The starting design was a 119-residue nanobody set against an HTH arsR-type domain-containing protein from Pseudomonadota. Every structure and outcome described here came from a predictive model, and none was checked by measuring binding.

Target sequence: MDEIHAVSALSALAQTSRLQVFRLLVRNGPAGLAAGDIAQKLAIPHNTLSTHLAILTRAGLLDSTRFGRSIVYRIDPEGIQQLLNHLIQDCCNGKPELCGPLLSSPSARRRTATT

Starting nanobody sequence: QVQLAETGGGLVQPGGARTLSCAASESSIKIAFMGWYRQAPGKPRELVAEIFSSGLELYGDSLKGRFTISRDNAANTVNLQMNNLAPEDTALYYCNAKITEGDEKRRYWGQGTQVTVSS

A model of the two together, with the target as the first chain:
């Protein structure tokens, strides 16, 4: 993930409703939620939610799947991983042990691949 | 244009096992993830399993650890091992893939393969 894409992702999260949507979908898990269910759970108007979902999806933070007239949203775990890697490795001077459990470094996992 | 080919469907007895396979038509494509969804008649579609290029595996909540997804990167193929099958697993199983094409990611679906669990 380059800096422009990282700024886009951070900007997408820098709004109260969008952060609430994002965290709801993290807790919900990989099956996702339809837009109507998200609107109901968060008490957000459908037109406003539709805009928030579009922003989060375009930023690479959500994935969507269409079933006829229904769209189901979930987190994009690859998008989250790329953003965290950008923030943590650069901030921690490339030493993932300083950032605790937030970082899974390939160098930290080298021995689990058994040589 | 990418095509997804499912194989391995069919009739199986309760308690049995089955492996579904899905292959992408082009070997030079960049696949972000591949996986399986299923839909029983009159039911909403549900996630079965997905595997990402990173090796991350995601499973639907209703599977209770009976299914395992794996990927053969050399063949752009994913396999779904289904164990201890029950009548509620009867569904049309769809392969899906999300493929990176330049700066965009596009989702593709297979035609589906039927798995029927009955004695």
């Amino acid at each position: 993930m380059d800096e422009i894409h990282a700024v886009s992702a951070l900007s997408a999260l820098a709004q109260t409703s969008r952060l609430q949507v994002f965290r709801l979908l993290v807790r919900n898990g990989p099956a996702g939620l339809a837009a109507g269910d998200i609107a109901q759970k968060l008490a957000i108007p459908h037109n406003t939610l539709s805009t928030h979902l579009a922003i989060l999806t375009r930023a690479g933070l959500l994935d969507s799947t269409r079933f006829g007239r229904s769209i189901v949203y979930r987190i994009d775990p690859e998008g989250i991983q790329q953003l965290l890697n950008h923030l943590i490795q650069d901030c921690c001077n490339g030493k993932p042990e300083l950032c605790g459990p937030l970082l899974s470094s390939p160098s930290a996992r080298r021995r689990t691949a058994t040589t | 244009q990418v095509q997804l080919a499912e194989t391995g469907g069919g009739l199986v007895q309760p308690g049995g096992a089955r492996t579904l396979s899905c292959a992408a038509s082009e070997s030079s494509i960049k696949i972000a993830f591949m996986g399986w969804y299923r839909q029983a008649p009159g039911k909403p579609r549900e996630l079965v399993a997905e595997i990402f290029s990173s090796g991350l595996e995601l499973y639907g909540d209703s599977l209770k650890g009976r299914f395992t997804i794996s990927r053969d990167n050399a063949a752009n193929t994913v396999n779904l091992q289904m164990n201890n099958l029950a009548p509620e697993d009867t569904a049309l199983y769809y392969c899906n893939a999300k493929i990176t094409e330049g700066d965009e990611k596009r989702r593709y679906w297979g035609q589906g393969t039927q798995v029927t669990v009955s004695s």

Residues are numbered sequentially along each chain, not by an antibody scheme. The nanobody met the target with both its framework and its loops. Framework residues Y37, R45 and W109 gathered around target F67, W109 also reached T65, and L47 lay against target P30 and A31. In CDR2, E50 formed a salt bridge with target R74, S53 hydrogen-bonded to E78, and F52, L56 and L58 covered a surface made by target P30, P77 and E78. In CDR3, K98 and R107 paired with D63 on a target strand.

Each mutant was built from the current lead, the best design up to that point, and compared with it. Edits always refer to nanobody positions.

## Mutant 1: L56M

L56 in CDR2 rested against P77 in a target helix. With methionine in its place, predicted binding was essentially unchanged. M56 made the same contact, suggesting that either hydrophobic side chain could cover the proline. The edit was not kept.

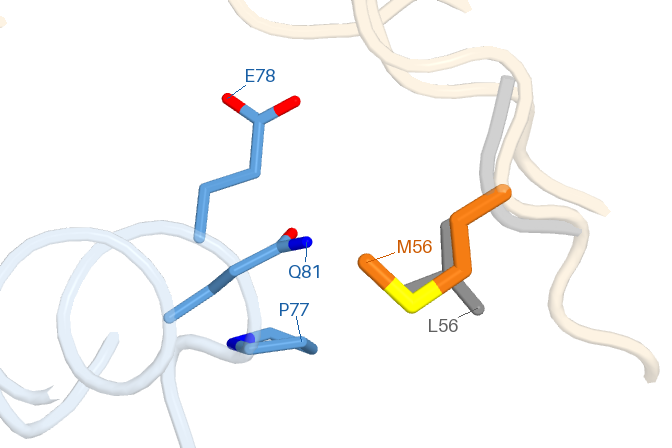
L56M beside target P77, E78 and Q81, with the old side chain gray, the new one orange and target residues blue. The close-ups each come from a single predicted structure, whose polar contacts are dashed; the discussion ignores those that don't recur across predictions.

## Mutant 2: Y59N

Y59 in CDR2 only grazed target P30. The asparagine mutant was predicted to bind about as well as the current lead. N59 brushed target P30 and R110, while nanobody L58 reached P77 and S53 lost its hydrogen bond to E78. Position 59 appeared peripheral, and the starting design stayed in place.

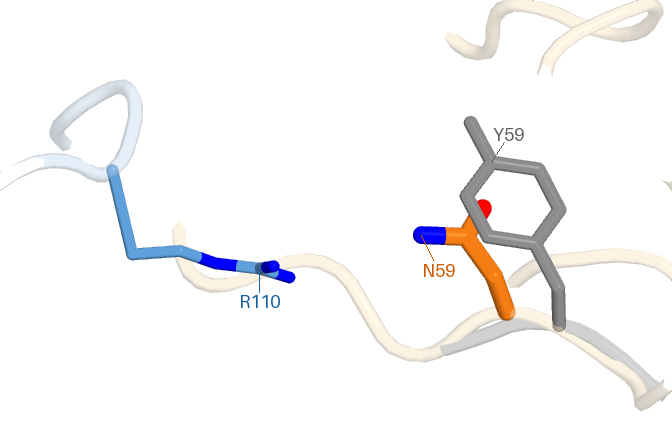
Y59N shown with target R110.

## Mutant 3: S54T+L58F+K105T

In CDR2, S54 lay at the edge of target Q81 and L58 sat against P30, while K105 in CDR3 skimmed D76 and E78. The mutant was predicted to bind far more weakly and was dropped. The model found no reliable placement for it. A phenylalanine may have been too bulky beside P30, but the three edits could not be separated.

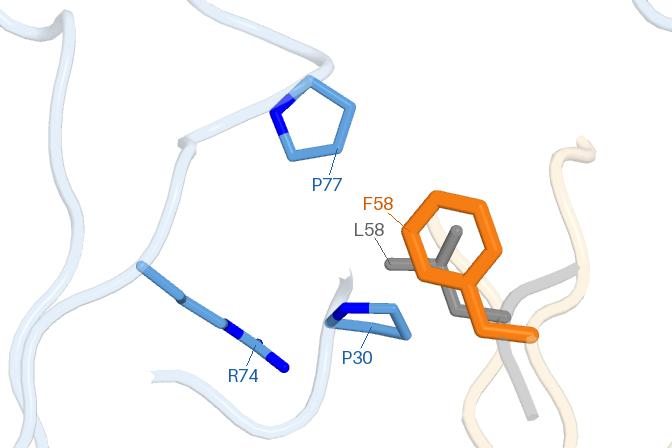
L58F shown with target P30, R74 and P77.

## Mutant 4: R107Y

R107 in CDR3 formed a salt bridge with target D63 and lay along T65, to which it also hydrogen-bonded, although it came close to the like-charged R74. Tyrosine was expected to hurt badly. No dependable binding mode emerged, plausibly because a neutral ring could not replace the charge pairing with D63. The arginine stayed.

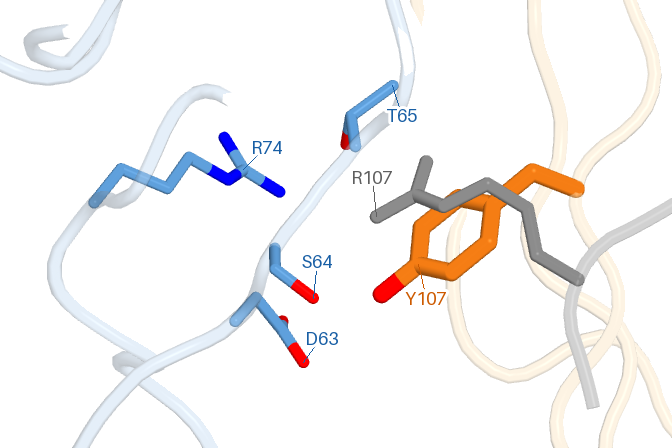
R107Y shown with target D63, S64, T65 and R74.

## Mutant 5: R107S

Here the same arginine, with its links to target D63 and T65, became a small polar residue. Predicted binding was greatly reduced, and the edit was discarded. The complex was again uncertain. Serine can hydrogen-bond but lacks arginine's charge and reach, so bulk alone was unlikely to explain the tyrosine result.

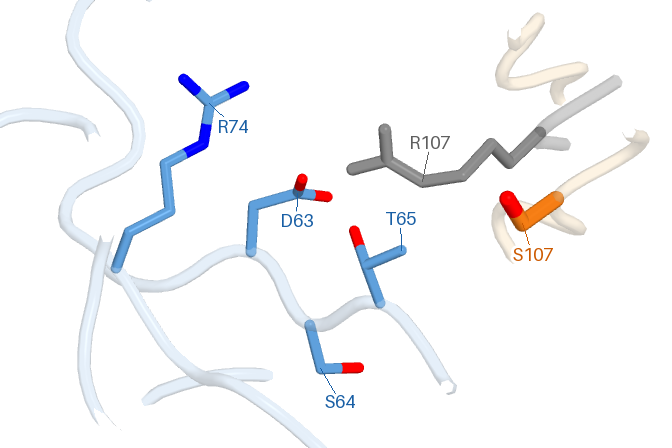
R107S shown with target D63, S64, T65 and R74.

## Mutant 6: R107L

Leucine offered an aliphatic side chain where R107 had met target D63 and T65. This mutant was expected to be a weaker binder, though the loss was smaller than with tyrosine or serine. It too lacked a trustworthy pose, leaving the milder penalty unexplained. All three replacements removed the positive charge, which probably mattered more than any relief from repulsion by target R74. R107 was retained.

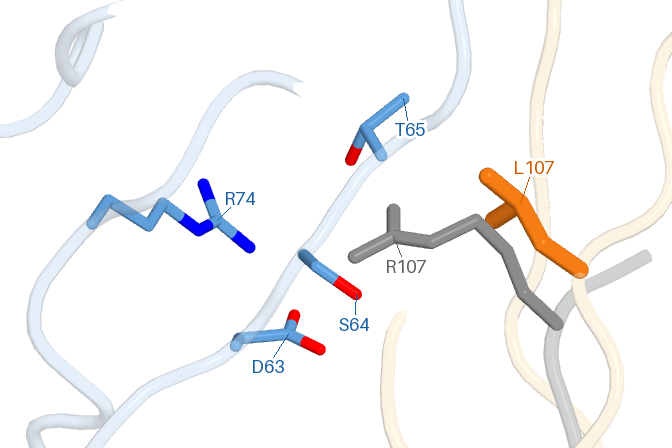
R107L shown with target D63, S64, T65 and R74.

## Mutant 7: E50W

E50 in CDR2 formed the salt bridge to R74 on a target strand. With tryptophan there, the nanobody was predicted to bind much more weakly, and the edit was rejected. The model could not settle on a complex. The likely causes were the lost charge pair and the difficulty of fitting a large ring in its place.

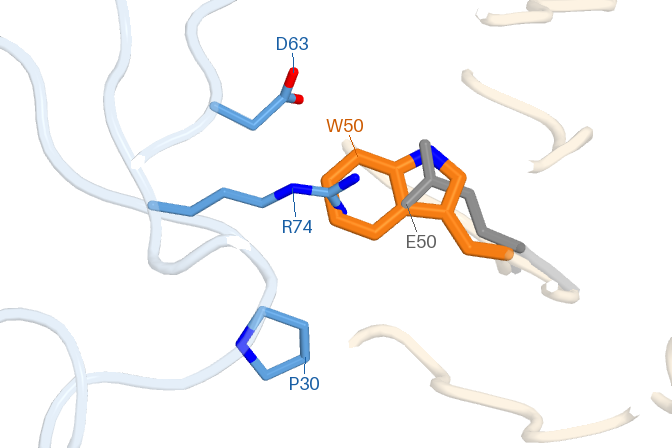
E50W, laid onto the earlier design's pose, shown with target P30, D63 and R74.

## Mutant 8: A32Y

A32 in CDR1 made only glancing contact with target E78. The tyrosine mutant was predicted to bind more tightly and became the current lead. Y32 hydrogen-bonded to D76 in a target loop and lay against both D76 and E78. Nearby, the hydrogen bond to E78 passed from nanobody S53 to S54, and L58 traded target P30 for P77. Tyrosine apparently spanned a gap that alanine had left open and brought a donor to an acidic patch.

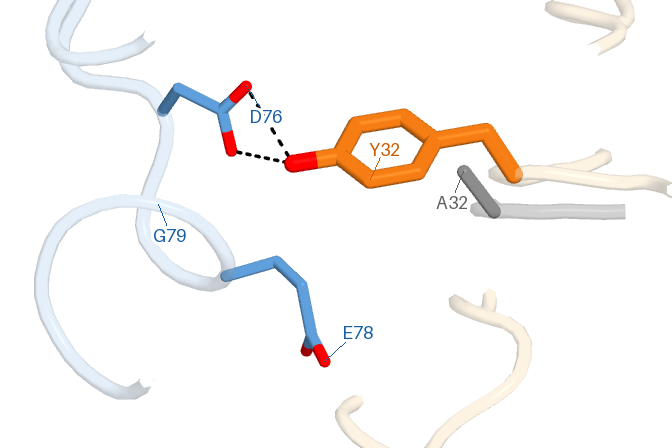
A32Y shown with target D76, E78 and G79.

## Mutant 9: F52Y

F52 in CDR2 covered target P77 and E78. Adding a hydroxyl to its ring was expected to help, and the edit joined A32Y in the current lead. Y52 covered the same residues, but the pose shifted: nanobody L58 regained target P30, while F33 drew back from D63. No new hydrogen bond from Y52 appeared, so its contacts did not explain the gain.

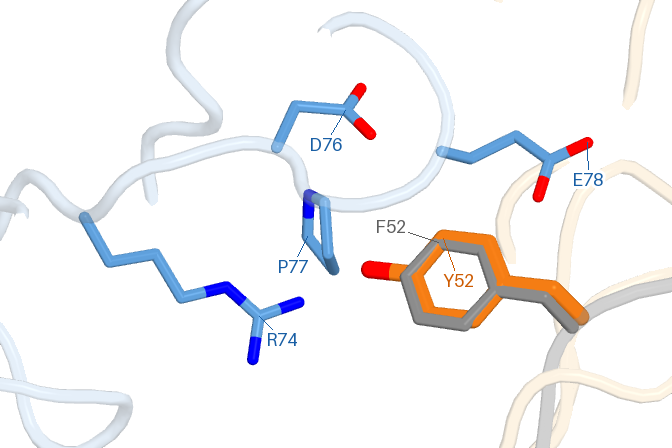
F52Y shown with target R74, D76, P77 and E78.

## Mutant 10: Y32K+F33L+Y59L

Y32 was bonded to target D76 and nestled against D76 and E78. Its CDR1 neighbor F33 lightly touched D63 and R74, and Y59 grazed P30. Predicted binding was reduced, so the current lead stood. K32 formed a salt bridge with D76 but lost the ring's broad contact, L33 and L59 stayed marginal, and nanobody K98 moved against D63. A charge pair may have been a poor trade for the ring, although the other edits could have contributed.

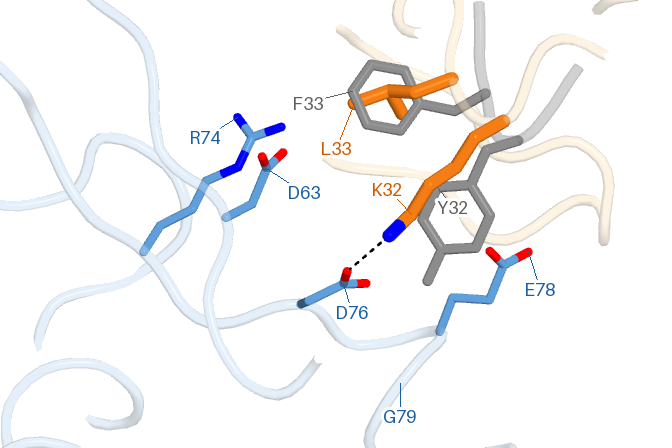
Y32K and F33L shown with target D63, R74, D76, E78 and G79.

## Mutant 11: Y32E+S54A+R107E

Y32 engaged target D76 and E78, and S54 hydrogen-bonded to E78. R107 held D63 and T65 and by now also bonded to the backbone of target S64. The mutant was expected to be a far weaker binder and was set aside. It had no credible docked position. Both new glutamates would have faced acidic target residues, and alanine removed a hydroxyl, so several causes were plausible.

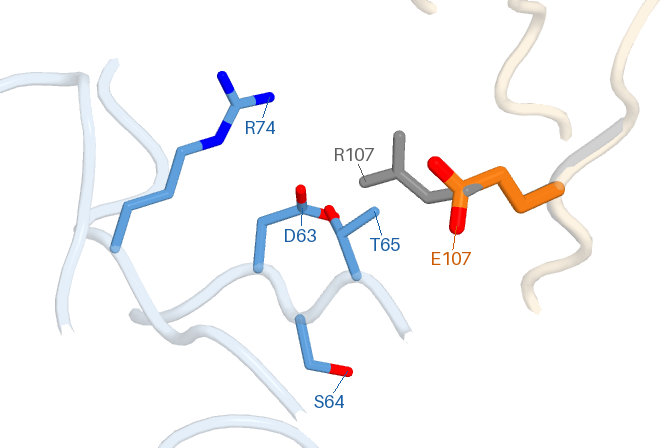
R107E, laid onto the earlier design's pose, shown with target D63, S64, T65 and R74.

## Mutant 12: E50L+Y59D+K98Q

E50 and K98 formed salt bridges with target R74 and D63, respectively, while Y59 sat at the fringe of P30. Together the edits were expected to hurt severely, and none was kept. L50 and Q98 retained only faint contact with the former partners, D59 remained peripheral, and nanobody R107 no longer lay snugly on T65. Losing both charge pairs was the likely cause, though their shares were unknown.

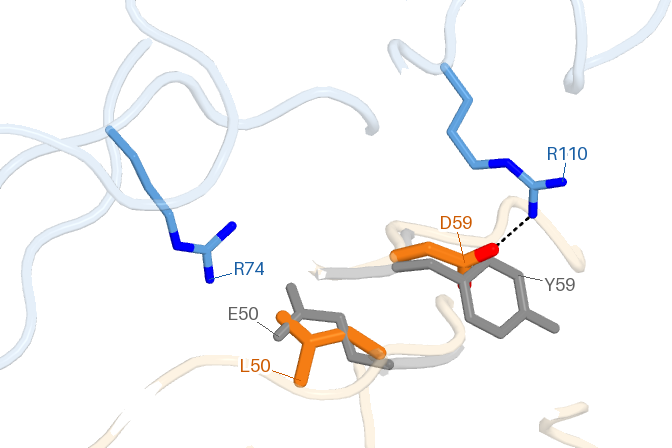
Y59D and E50L shown with target R74 and R110, with the old binder laid onto the new pose.

## Mutant 13: F33Y+L56I+L58V

F33 lay just within reach of target D63 and R74, while L56 and L58 rested on P77 and P30, respectively. Predicted binding was improved, and all three edits entered the current lead. Y33 hydrogen-bonded to D63 and R74 and pressed against D63. I56 added Q81 to its contact with P77, and V58 stayed on P30. A hydroxyl can both donate and accept hydrogen bonds, which suits a site between an acid and a base, but the gain could be assigned only to the set.

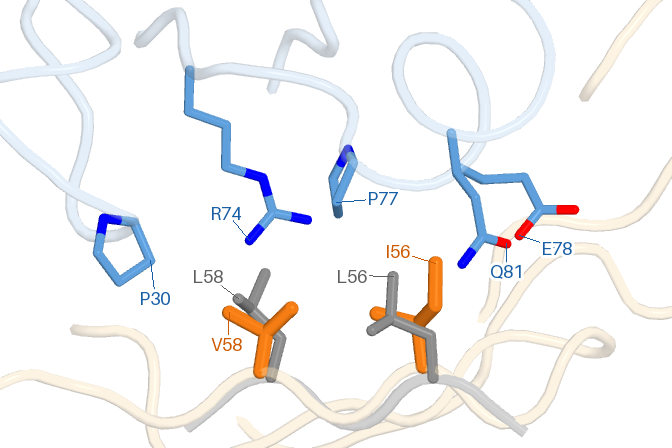
L56I and L58V shown with target P30, R74, P77, E78 and Q81.

## Mutant 14: Y32F+Y52L+R107E

Y32 bonded to target D76, Y52 covered P77 and E78, and R107 gripped the strand from D63 to T65. This combination was predicted to bind far more weakly and was not adopted. No convincing complex formed in the model. Charge reversal opposite D63 was a likely cause, given the earlier results at 107, but the hydroxyl at 32 and the ring at 52 were lost as well.

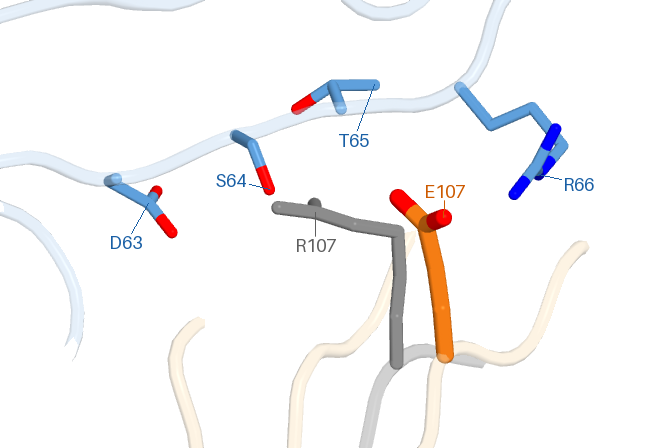
R107E shown with target D63, S64, T65 and R66.

## Mutant 15: E50M

Methionine replaced the glutamate that paired with target R74, keeping a flexible side chain without the charge. The mutant was expected to be a weaker binder, so E50 stayed. M50 lay against R74, and nanobody Y37 and S53 gained hydrogen bonds to R74 and E78, respectively. However, Y33 loosened against D63, and R107 lost its hold on T65. As with tryptophan and leucine, nonpolar contact seemed unable to stand in for the salt bridge.

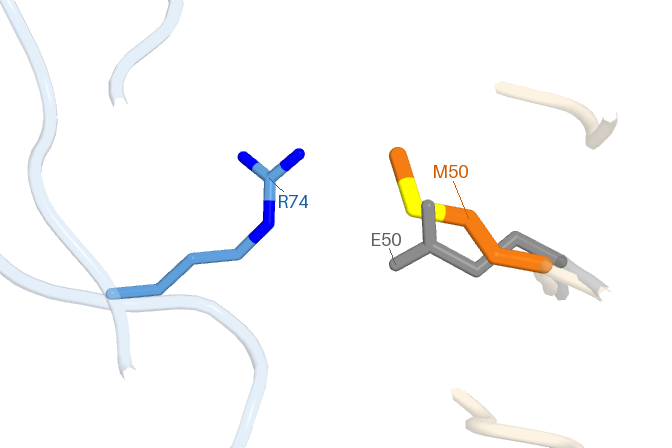
E50M shown with target R74.

## Mutant 16: I56L+K98Q+R107F

I56 touched target P77 and Q81, while K98 and R107 both paired with D63. Predicted binding fell sharply, and the mutant was discarded. Its position on the target could not be established. Since leucine at 56 had served in earlier leads, stripping both positive charges from around D63 was the more probable explanation.

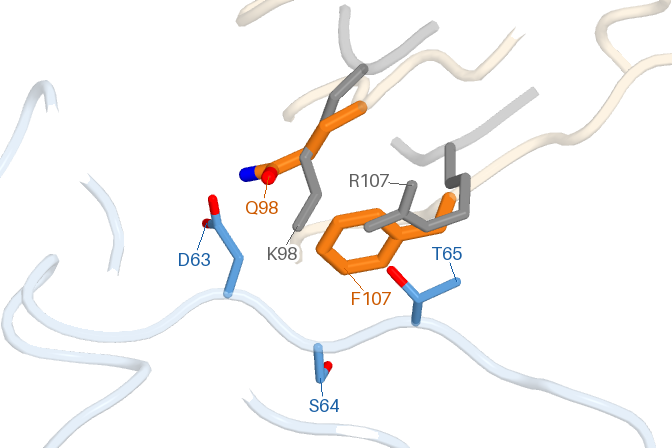
R107F and K98Q shown with target D63, S64 and T65.

## Mutant 17: Y32H+I56L+V58L

Histidine replaced the tyrosine that engaged target D76 and E78. I56, against P77 and Q81, and V58, against P30, returned to leucine. The mutant was predicted to bind more weakly, leaving the current lead unchanged. H32 kept the hydrogen bond to D76 and the contact with E78 but lay less closely on D76. L56 lost Q81, L58 kept P30, and nanobody K98 gained a bond to the target S64 backbone. The smaller ring, the reversions or both may have loosened the fit.

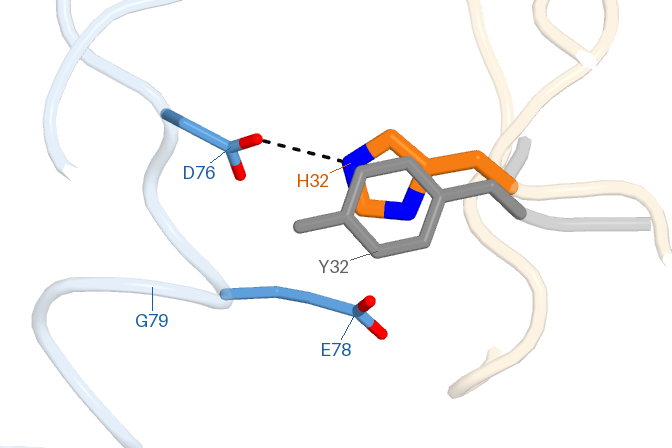
Y32H shown with target D76, E78 and G79.

## Mutant 18: Y52E

Y52 lay across P77 and E78 in the target helix. Glutamate was expected to hurt greatly and was not carried forward. The model gave no secure placement. The edit probably removed the proline's aromatic cover while bringing a negative charge near target D76 and E78.

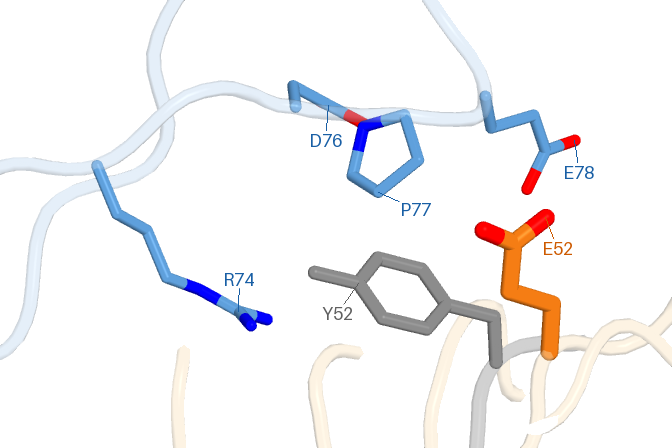
Y52E shown with target R74, D76, P77 and E78.

## What the predictions favored

The best design was mutant 13, which carried A32Y+F33Y+F52Y+L56I+L58V relative to the start. It was predicted to bind far more tightly than the starting nanobody, and its interface was modelled with confidence.

Final nanobody sequence: QVQLAETGGGLVQPGGARTLSCAASESSIKIYYMGWYRQAPGKPRELVAEIYSSGIEVYGDSLKGRFTISRDNAANTVNLQMNNLAPEDTALYYCNAKITEGDEKRRYWGQGTQVTVSS

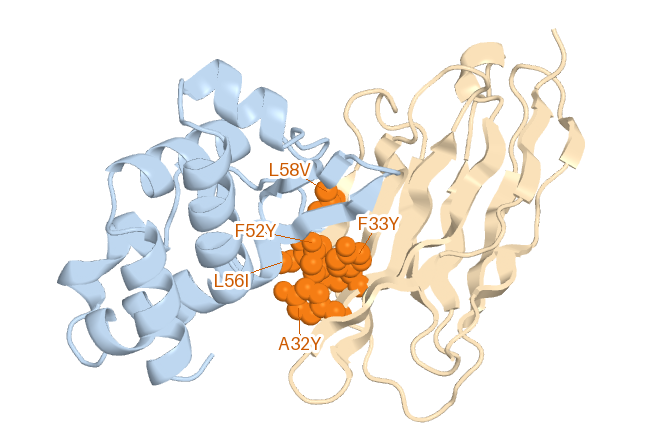
The whole final complex, with the target pale blue, the nanobody pale orange and side chains that differ from the start as orange spheres.

The predictions favored complementary charges across the target's strands: nanobody E50 opposite R74, and R107 and K98 opposite D63. Single edits supported the roles of E50 and R107, whereas K98 was changed only in combination.

Around these pairs, they favored tyrosine at nanobody position 32, against target D76 and E78, and at 52, over P77 and E78. The best design also had Y33 linking target D63 and R74, with the branched hydrophobic residues I56 and V58 on P77 and P30, although these three were gained together. Nanobody S54 offered a hydroxyl to E78, and position 59 appeared to matter little. Framework residues Y37, R45 and W109 around target F67, and L47 on P30, were never edited, so their preferences remained untested.

The changes to avoid, according to the predictions, were removing the charge at nanobody position 50 or 107 and placing acidic side chains against target D63 or the patch formed by D76 and E78.